User: How can a nanobody grip a site where exposed hydrocarbon side chains lie among both positive and negative charges? The target is large ribosomal subunit protein uL14c.

Target sequence: MIQSQTHLNVADNSGARELMCIRIIGTSNRRYAHIGDVIIAVIKEAVPNSPLERSEVIRAVIVRTSKELKRDNGMIIRYDDNAAVVIDQEGNPKGTRIFGAIARELRQLNFTKIVSLAPEVL

Starting nanobody: QGQLVESGGGLVQPGGSLRLSCADAGDGFSLVRLAWYRQAPGKERELVARINAAGRTRYADFVKGRFTISRDNAKSTLYLQMNSLKPEDTAMYYCARSQLGDPWSYYWGQGTRVTVSA

Here is the predicted structure of the unmutated complex.
């Protein structure tokens, strides 16, 4: 379950490598974040000389979760990790590449740029 | 969507001091990067000082220890203590803060004028 203080991998080449969730944006005050939720997170690890530094606070969208997801058709899917993509306020990715699979739900949630950069959409 | 309101500018003699304040009505003050910029007539806006959410500060070289940036998260207020003012410090001083979750996208206050003259 993704909540405050949960650590996430970064699934892009923005320069951030690991995040910690601080807050979940625009939800019904749920304790847990799900695929497609936007979080406010602090960078816990970044590549050297990156424009993204440790301790900086950024926005990210959840693109994978290790918790099982039940879809409308009854299908159950889970991913290998909890991962997020760094975004701006408009939902555009800060990086140019997405690593690994991302959830198809992101398309219907209007993260179309992120979906277009992903190697695999499940 | 916050508004930044600067105050504390004015006319001061060389060697004098001023304290600039910037009140922020926006969400997430404690989580954002804050900065003071200045712009003299005919010049580009330049960084004076910045302070991140963890309290780490950075100053422009021309400051040379004369100014101190600080933040009071309880009052949602950013400060700039300016000492040993010189005529070349004359400028419009702007408060800036990052958008929550986007430390490279700043928005600005209206500015407060600082004039240092004999």
């Amino acid at each position: 379950m993704i909540q405050s203080q949960t650590h996430l991998n970064v699934a892009d080449n923005s320069g951030a490598r690991e995040l910690m969730c601080i807050r979940i944006i625009g939800t019904s005050n749920r304790r847990y974040a799900h695929i497609g939720d936007v979080i406010i997170a602090v960078i816990k690890e970044a590549v050297p000389n990156s424009p993204l530094e440790r301790s900086e606070v950024i926005r990210a969208v959840i693109v994978r979760t290790s918790k099982e997801l039940k879809r409308d058709n009854g299908m159950i899917i889970r991913y290998d990790d909890n991962a997020a993509v760094v975004i701006d306020q408009e939902g555009n990715p800060k990086g140019t590449r997405i690593f690994g699979a991302i959830a198809r739900e992101l398309r219907q949630l209007n993260f179309t740029k992120i979906v277009s950069l992903a190697p695999e959409v499940l | 969507q916050g508004q930044l309101v600067e105050s504390g500018g004015g006319l001061v003699q060389p060697g004098g001091s001023l304290r600039l304040s910037c009140a922020d009505a926006g969400d997430g003050f404690s989580l954002v990067r804050l900065a003071w910029y200045r712009q003299a007539p005919g010049k580009e806006r330049e960084l004076v000082a910045r302070i991140n959410a963890a309290g780490r500060t950075r100053y422009a070289d021309f400051v040379k220890g004369r100014f101190t940036i600080s933040r009071d998260n309880a009052k949602s207020t950013l400060y700039l203590q300016m000492n040993s003012l010189k005529p070349e410090d004359t400028a419009m001083y702007y408060c800036a803060r990052s958008q929550l979750g986007d430390p490279w996208s700043y928005y600005w206050g209206q500015g407060t004028r600082v004039t240092v003259s004999a």

Reply: It has to cover the nonpolar patches without burying unpaired charges. All structures and outcomes here are computed rather than measured, with changes in binding reflecting how a model rates each predicted interface. Numbering runs sequentially along each chain, without an antibody scheme. Each candidate is built on and compared with the incumbent, the best design so far.

User: What does glycine 28 to aspartate do in the binder's CDR1 loop?

Reply: Gly28 has no lasting contact with the target. The substitution strengthens the modelled interaction and is carried forward. Asp28 takes over a salt bridge to target Arg23 from binder Asp27, perhaps because it is better placed. Elsewhere, binder Arg58 pairs with target Glu53, while binder Trp104 leaves target Ile58.

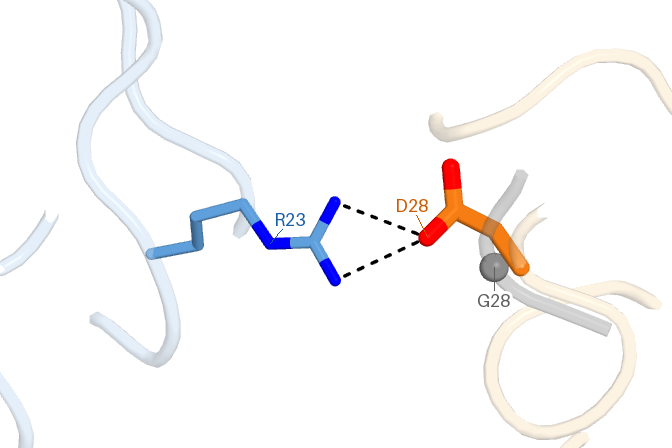
Glycine 28 to aspartate beside target Arg23, with the old residue gray, the new one orange and target residues blue. These views use one predicted model apiece and draw its polar contacts as dashes; the description keeps to bonds found in a majority of the models.

User: And glycine 101 to glutamate, in CDR3?

Reply: Gly101 hydrogen-bonds to target Arg59, backbone to backbone. The modelled interaction becomes far weaker. No reliable binding arrangement emerges, but such a close backbone approach may leave no room for a side chain.

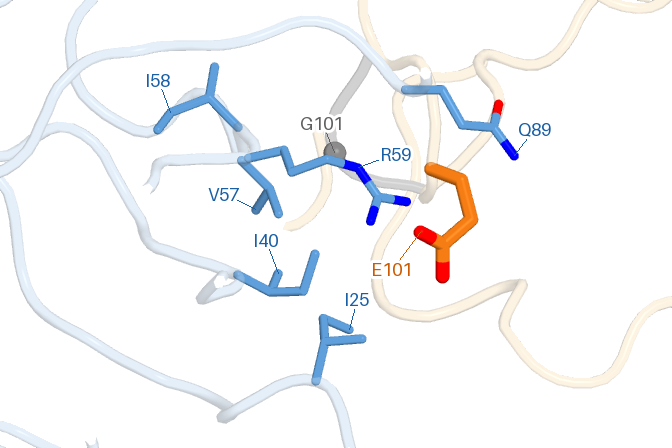
Glycine 101 to glutamate, overlaid on the earlier pose near target Ile40, Val57 and Arg59.

User: What about tryptophan 104 to phenylalanine?

Reply: This CDR3 tryptophan rests against target Leu52 and Lys94. The modelled interaction is essentially unchanged, so the incumbent stays. Phenylalanine keeps target Leu52 and trades Lys94 for Pro51, suggesting that either aromatic side chain can cover this patch.

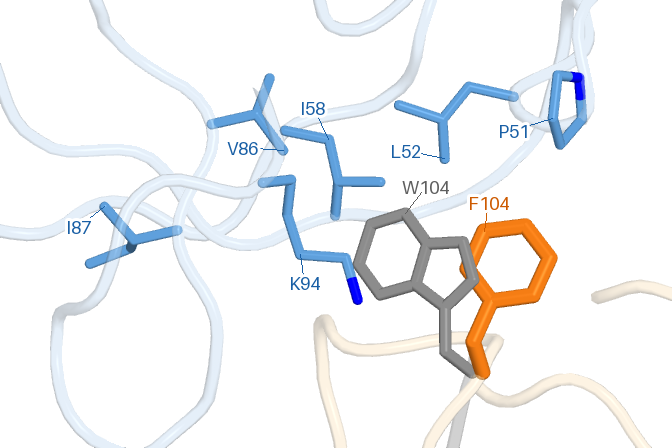
Tryptophan 104 to phenylalanine among target Pro51, Leu52 and Lys94.

User: In CDR2, how does asparagine 52 to histidine fare?

Reply: Asn52 only grazes target Arg54, Ser55 and Glu56. With histidine, the modelled interaction gets weaker. The ring lies against target Glu56 and hydrogen-bonds to it, so the contacts alone don't explain the loss.

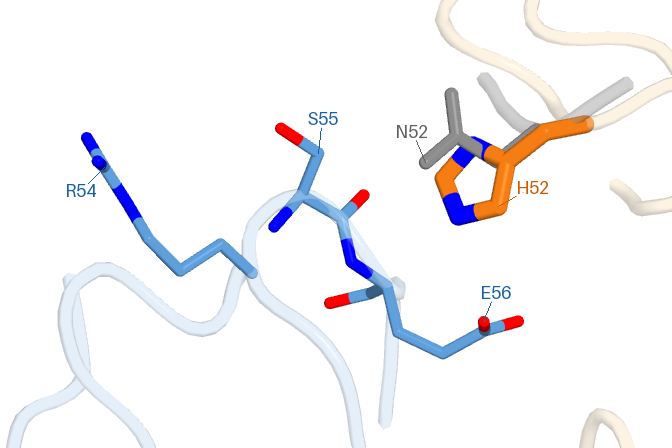
Asparagine 52 to histidine beside target Arg54, Ser55 and Glu56.

User: Suppose leucine 31 to serine comes with glycine 101 to arginine?

Reply: Leu31, in CDR1, brushes target Arg23 and Val57, while Gly101 makes its backbone bond to target Arg59. This candidate's modelled interaction is far weaker, with no dependable pose. Crowding at position 101 would fit the glutamate result, though the serine may contribute.

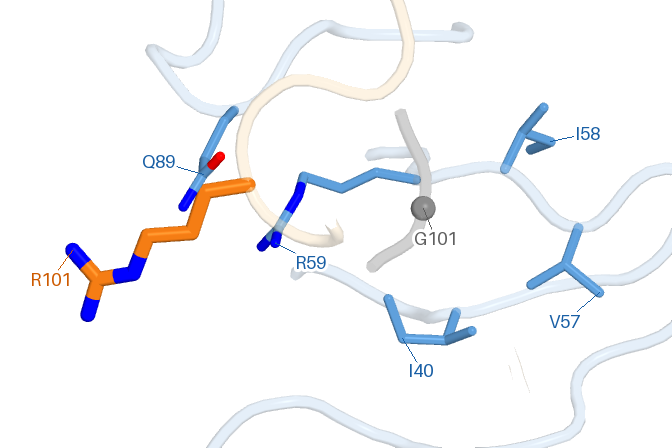
Glycine 101 to arginine, overlaid on the earlier pose near target Ile40, Ile58 and Arg59.

User: What about glutamine 99 to proline with serine 105 to lysine?

Reply: In CDR3, Gln99 skims target Gln89, and Ser105 has no steady partner. Together the substitutions make the modelled interaction stronger, giving a new incumbent. Pro99 sits against target Gln89, and Lys105 forms a salt bridge with target Glu90. Binder Leu31 and Trp104 also settle onto target Ile22 and Ile58, respectively. Loop stiffening and charge pairing could both help.

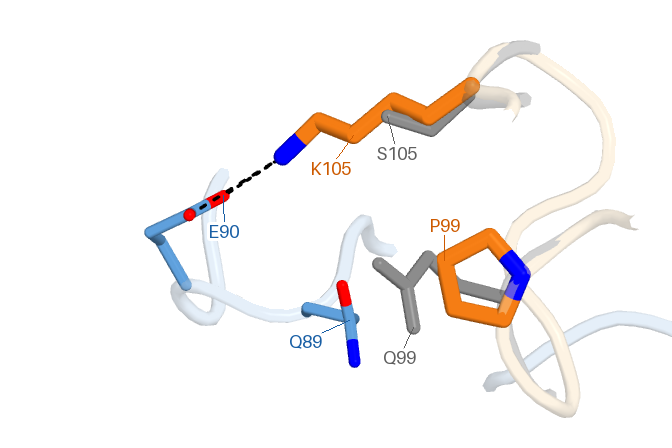
Glutamine 99 to proline and serine 105 to lysine, with target Gln89 and Glu90.

User: And proline 103 to isoleucine, in the same loop?

Reply: Pro103 lies against target Ile58. The modelled interaction gets stronger, and Ile103 joins the incumbent. It packs against target Glu56, while binder Trp104 loses target Ile58. The branched side chain may cover the glutamate's hydrocarbon stem, or removing proline may relax the loop.

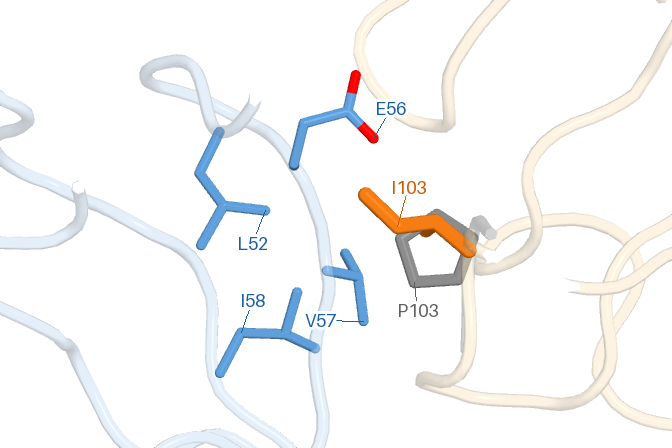
Proline 103 to isoleucine near target Leu52, Glu56 and Ile58.

User: How about asparagine 52 to serine plus arginine 58 to tyrosine, both in CDR2?

Reply: Asn52 now hydrogen-bonds to target Ser55 and Glu56, and Arg58 pairs with target Glu53. A weaker modelled interaction results. Serine scarcely reaches those partners and tyrosine holds none. Either loss could outweigh the new contacts from binder Arg56 to target Ser55 and binder Ile103 to target Ile58.

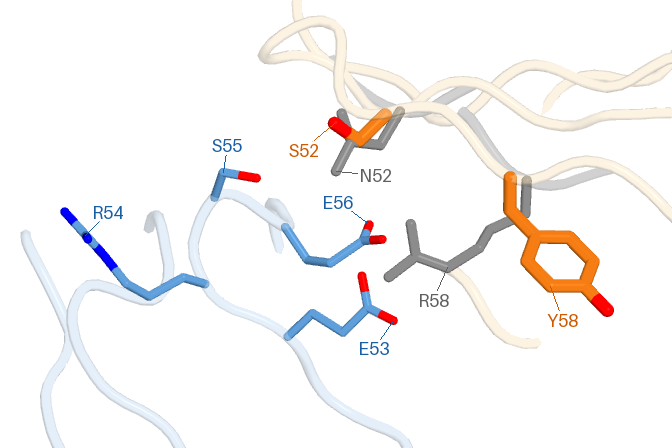
Asparagine 52 to serine and arginine 58 to tyrosine, with target Glu53, Ser55 and Glu56.

User: What happens with leucine 100 to glutamate?

Reply: Leu100, in CDR3, covers target Ile40, and its backbone hydrogen-bonds to target Arg59. The modelled interaction weakens sharply. Glutamate keeps those contacts and pairs with target Arg23, but binder Asp28 loses that salt bridge, and binder Asn52 loses its bond to target Ser55. Stripping water from a charge beside isoleucine is probably costly too.

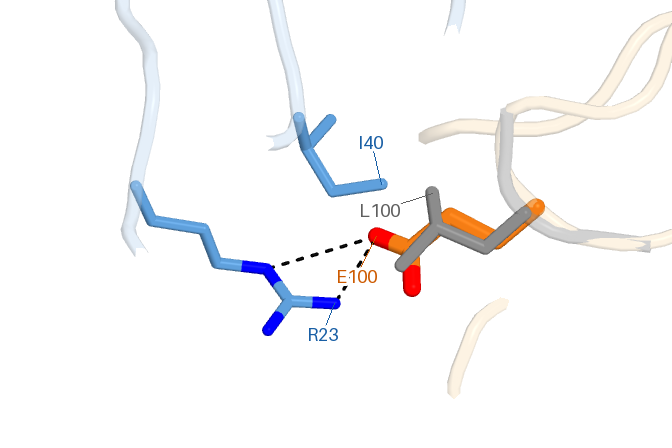
Leucine 100 to glutamate beside target Arg23 and Ile40.

User: And proline 99 to asparagine?

Reply: Pro99 rests on target Gln89. Replacing it makes the modelled interaction weaker. Asparagine keeps that contact and even adds a hydrogen bond, so the cause may be the loss of proline's rigidity.

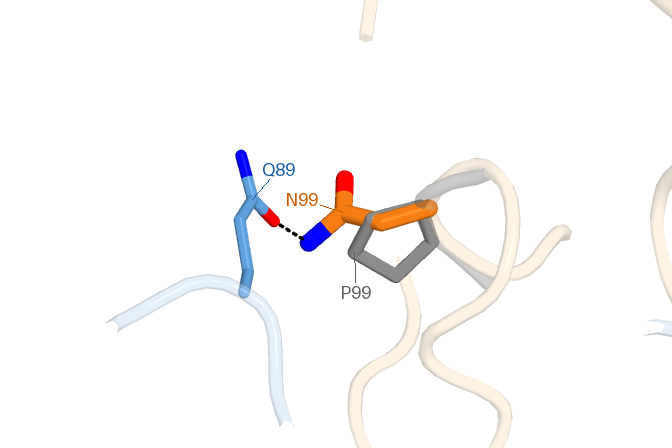
Proline 99 to asparagine beside target Gln89.

User: What does glycine 101 to asparagine do?

Reply: Gly101 still pairs with the backbone of target Arg59. The modelled interaction is much weaker, and the binder's placement becomes uncertain. Since a neutral side chain fares like the charged ones, space or backbone geometry is the likely constraint.

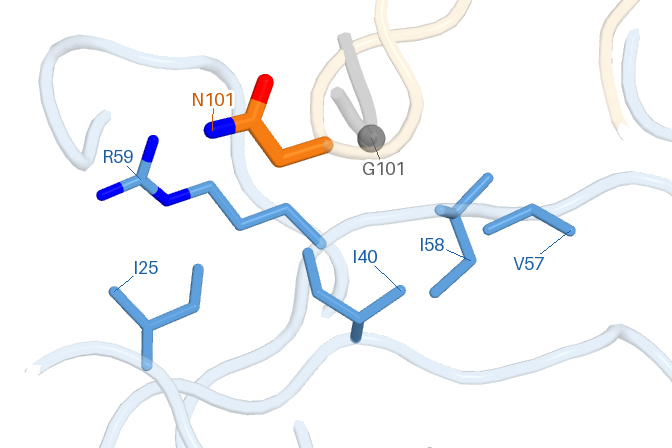
Glycine 101 to asparagine near target Ile40, Val57 and Arg59.

User: What of arginine 58 to valine with aspartate 102 to tryptophan?

Reply: Arg58 pairs with target Glu53. Asp102, in CDR3, lies against target Asp88 and Gln89, bonding to the latter's backbone, close to the like-charged Glu90. The pair weakens the modelled interaction. Valine has no stable contact, tryptophan lies on target Ile87, Asp88 and Lys94, and binder Lys105 loses target Glu90. The missing salt bridges may be responsible, but neither substitution is tested alone.

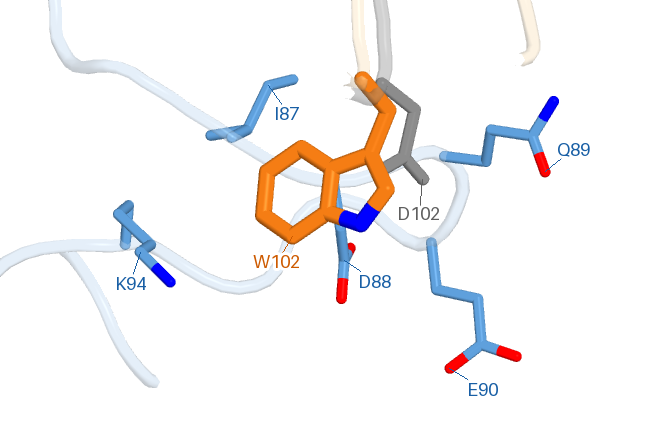
Aspartate 102 to tryptophan among target Ile87, Asp88, Glu90 and Lys94.

User: And isoleucine 103 to arginine?

Reply: Ile103 leans on target Glu56. The modelled interaction gets weaker, although arginine forms a salt bridge there, touches target Leu52 and bonds to the backbone of target Pro51. These gains may not repay the cost of immobilizing and dehydrating a long, charged side chain.

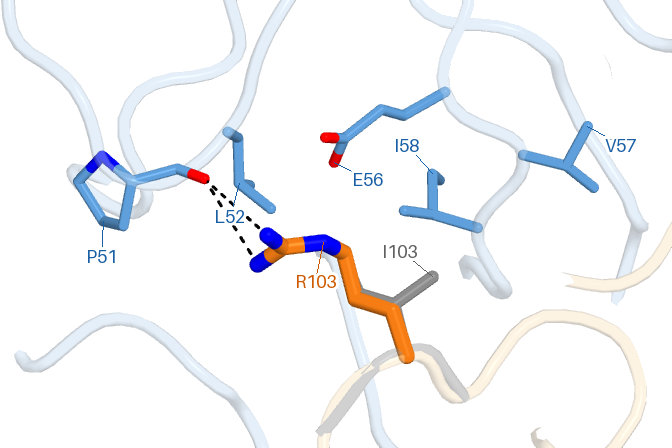
Isoleucine 103 to arginine near target Pro51, Leu52 and Glu56.

User: How does alanine 53 to histidine fare alongside aspartate 102 to asparagine?

Reply: Ala53, in CDR2, just reaches target Val57, while Asp102 sits against target Asp88 and Gln89. The modelled interaction comes out far weaker. Histidine covers target Val57 and bonds to the backbone of target Ser55; asparagine bonds to target Gln89 but loses the aspartate's packing. That loss or histidine's bulk could be responsible.

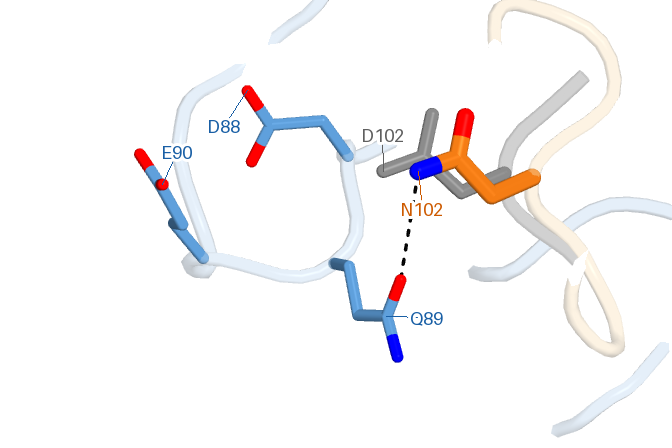
Aspartate 102 to asparagine beside target Asp88, Gln89 and Glu90.

User: What about leucine 100 to tyrosine?

Reply: Leu100 contacts target Ile40 and Arg59. Tyrosine greatly weakens the modelled interaction, leaving no trustworthy pose. Taken with glutamate, this suggests a position suited to a nonpolar side chain of moderate size.

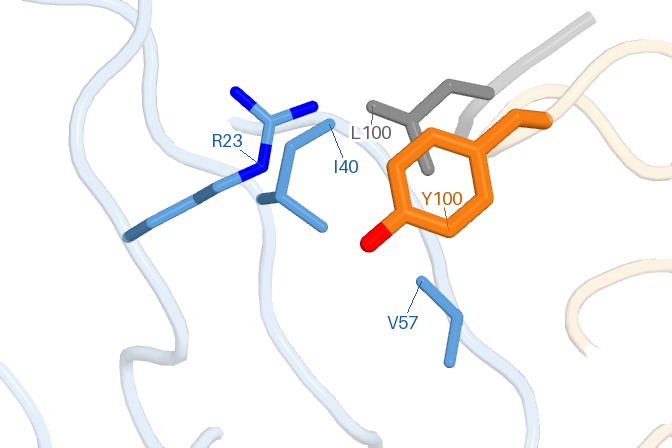
Leucine 100 to tyrosine near target Arg23, Ile40 and Val57.

User: And asparagine 52 to aspartate?

Reply: Asn52 hydrogen-bonds to target Ser55 and Glu56. This candidate has a weaker modelled interaction. Aspartate keeps the serine bond but puts a negative charge beside the glutamate, probably exchanging a hydrogen bond for repulsion.

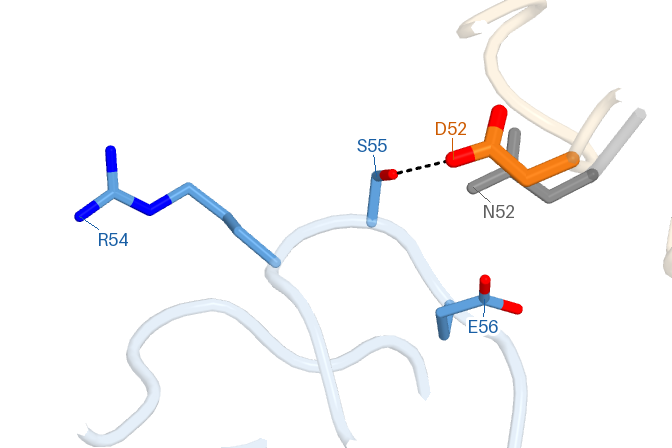
Asparagine 52 to aspartate beside target Ser55 and Glu56.

User: Suppose aspartate 28 to glutamine accompanies proline 99 to tyrosine?

Reply: Asp28 pairs with target Arg23, and Pro99 meets target Gln89. The modelled interaction becomes much weaker. Tyrosine keeps its neighbor, but glutamine hardly reaches the arginine. Links from binder Asn52 to target Ser55 and binder Arg56 to target Glu53 also disappear. Lost charge pairing and a looser loop may both contribute.

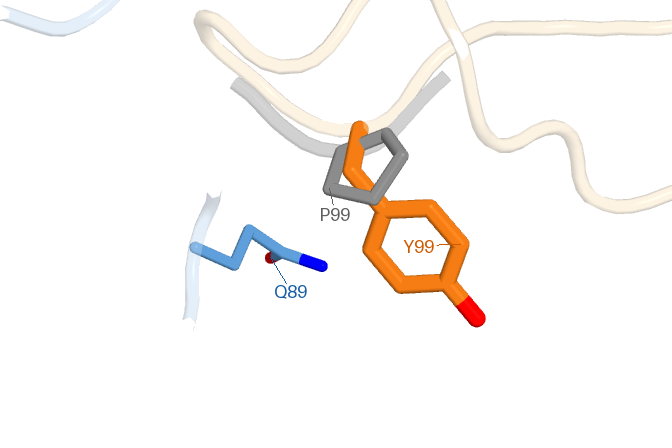
Proline 99 to tyrosine beside target Gln89.

User: What does leucine 31 to valine do?

Reply: Leu31 rests on target Ile22. With valine, the modelled interaction weakens. The shorter side chain only brushes target Arg23 and Val57, apparently unable to reach the isoleucine.

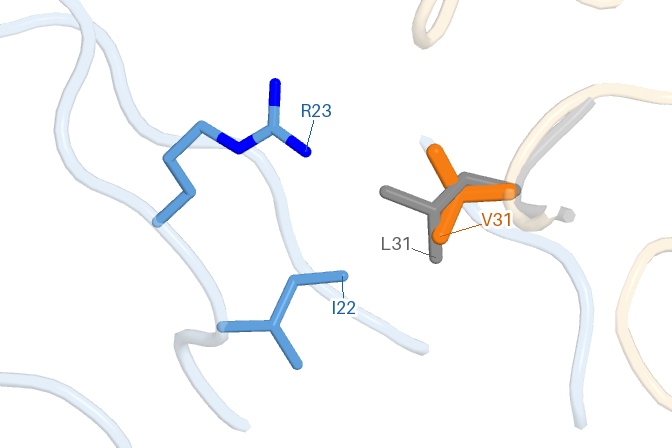
Leucine 31 to valine near target Ile22 and Arg23.

User: Which design ranks highest?

Reply: The incumbent carrying glycine 28 to aspartate, glutamine 99 to proline, proline 103 to isoleucine and serine 105 to lysine. Its modelled interaction is far stronger than the starting design's, and its interface is confidently predicted.

Its sequence: QGQLVESGGGLVQPGGSLRLSCADAGDDFSLVRLAWYRQAPGKERELVARINAAGRTRYADFVKGRFTISRDNAKSTLYLQMNSLKPEDTAMYYCARSPLGDIWKYYWGQGTRVTVSA

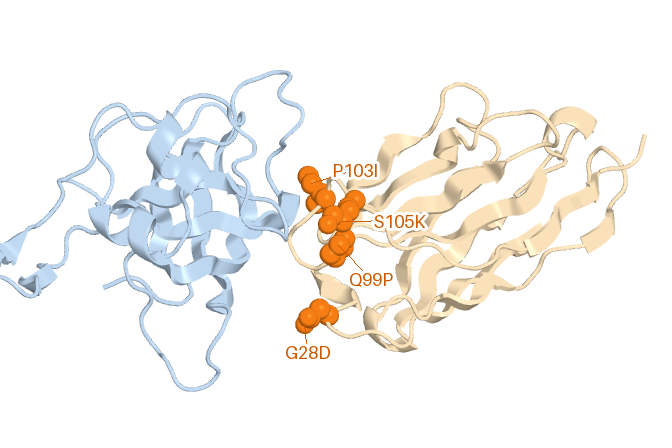
The whole complex, with the target pale blue, the binder pale orange and side chains that differ from the start as orange spheres.

User: So what does this target want from a binder?

Reply: The predictions favor a CDR3 lying close along the target strand at Arg59, with glycine at binder position 101 and leucine at 100 covering target Ile40. Around these, they favor proline at 99, nonpolar isoleucine at 103 and an aromatic at 104. Binder Leu31 supplies the reach to target Ile22, and binder Asn52 offers a neutral amide to target Ser55 and Glu56.

Complementary charges surround this core: binder Asp28 with target Arg23, binder Arg33 with target Glu56, binder Arg56 and Arg58 with target Glu53, and binder Lys105 with target Glu90. Of these, only Asp28 is supported by a single substitution, and the case for keeping binder Asp102 also rests on paired changes.

The predictions disfavor side chains at 101, a negative charge or bulky ring at 100, arginine at 103, aspartate or histidine at 52, and a shorter residue at 31. An added hydrogen bond or salt bridge does not by itself mean a stronger modelled interaction.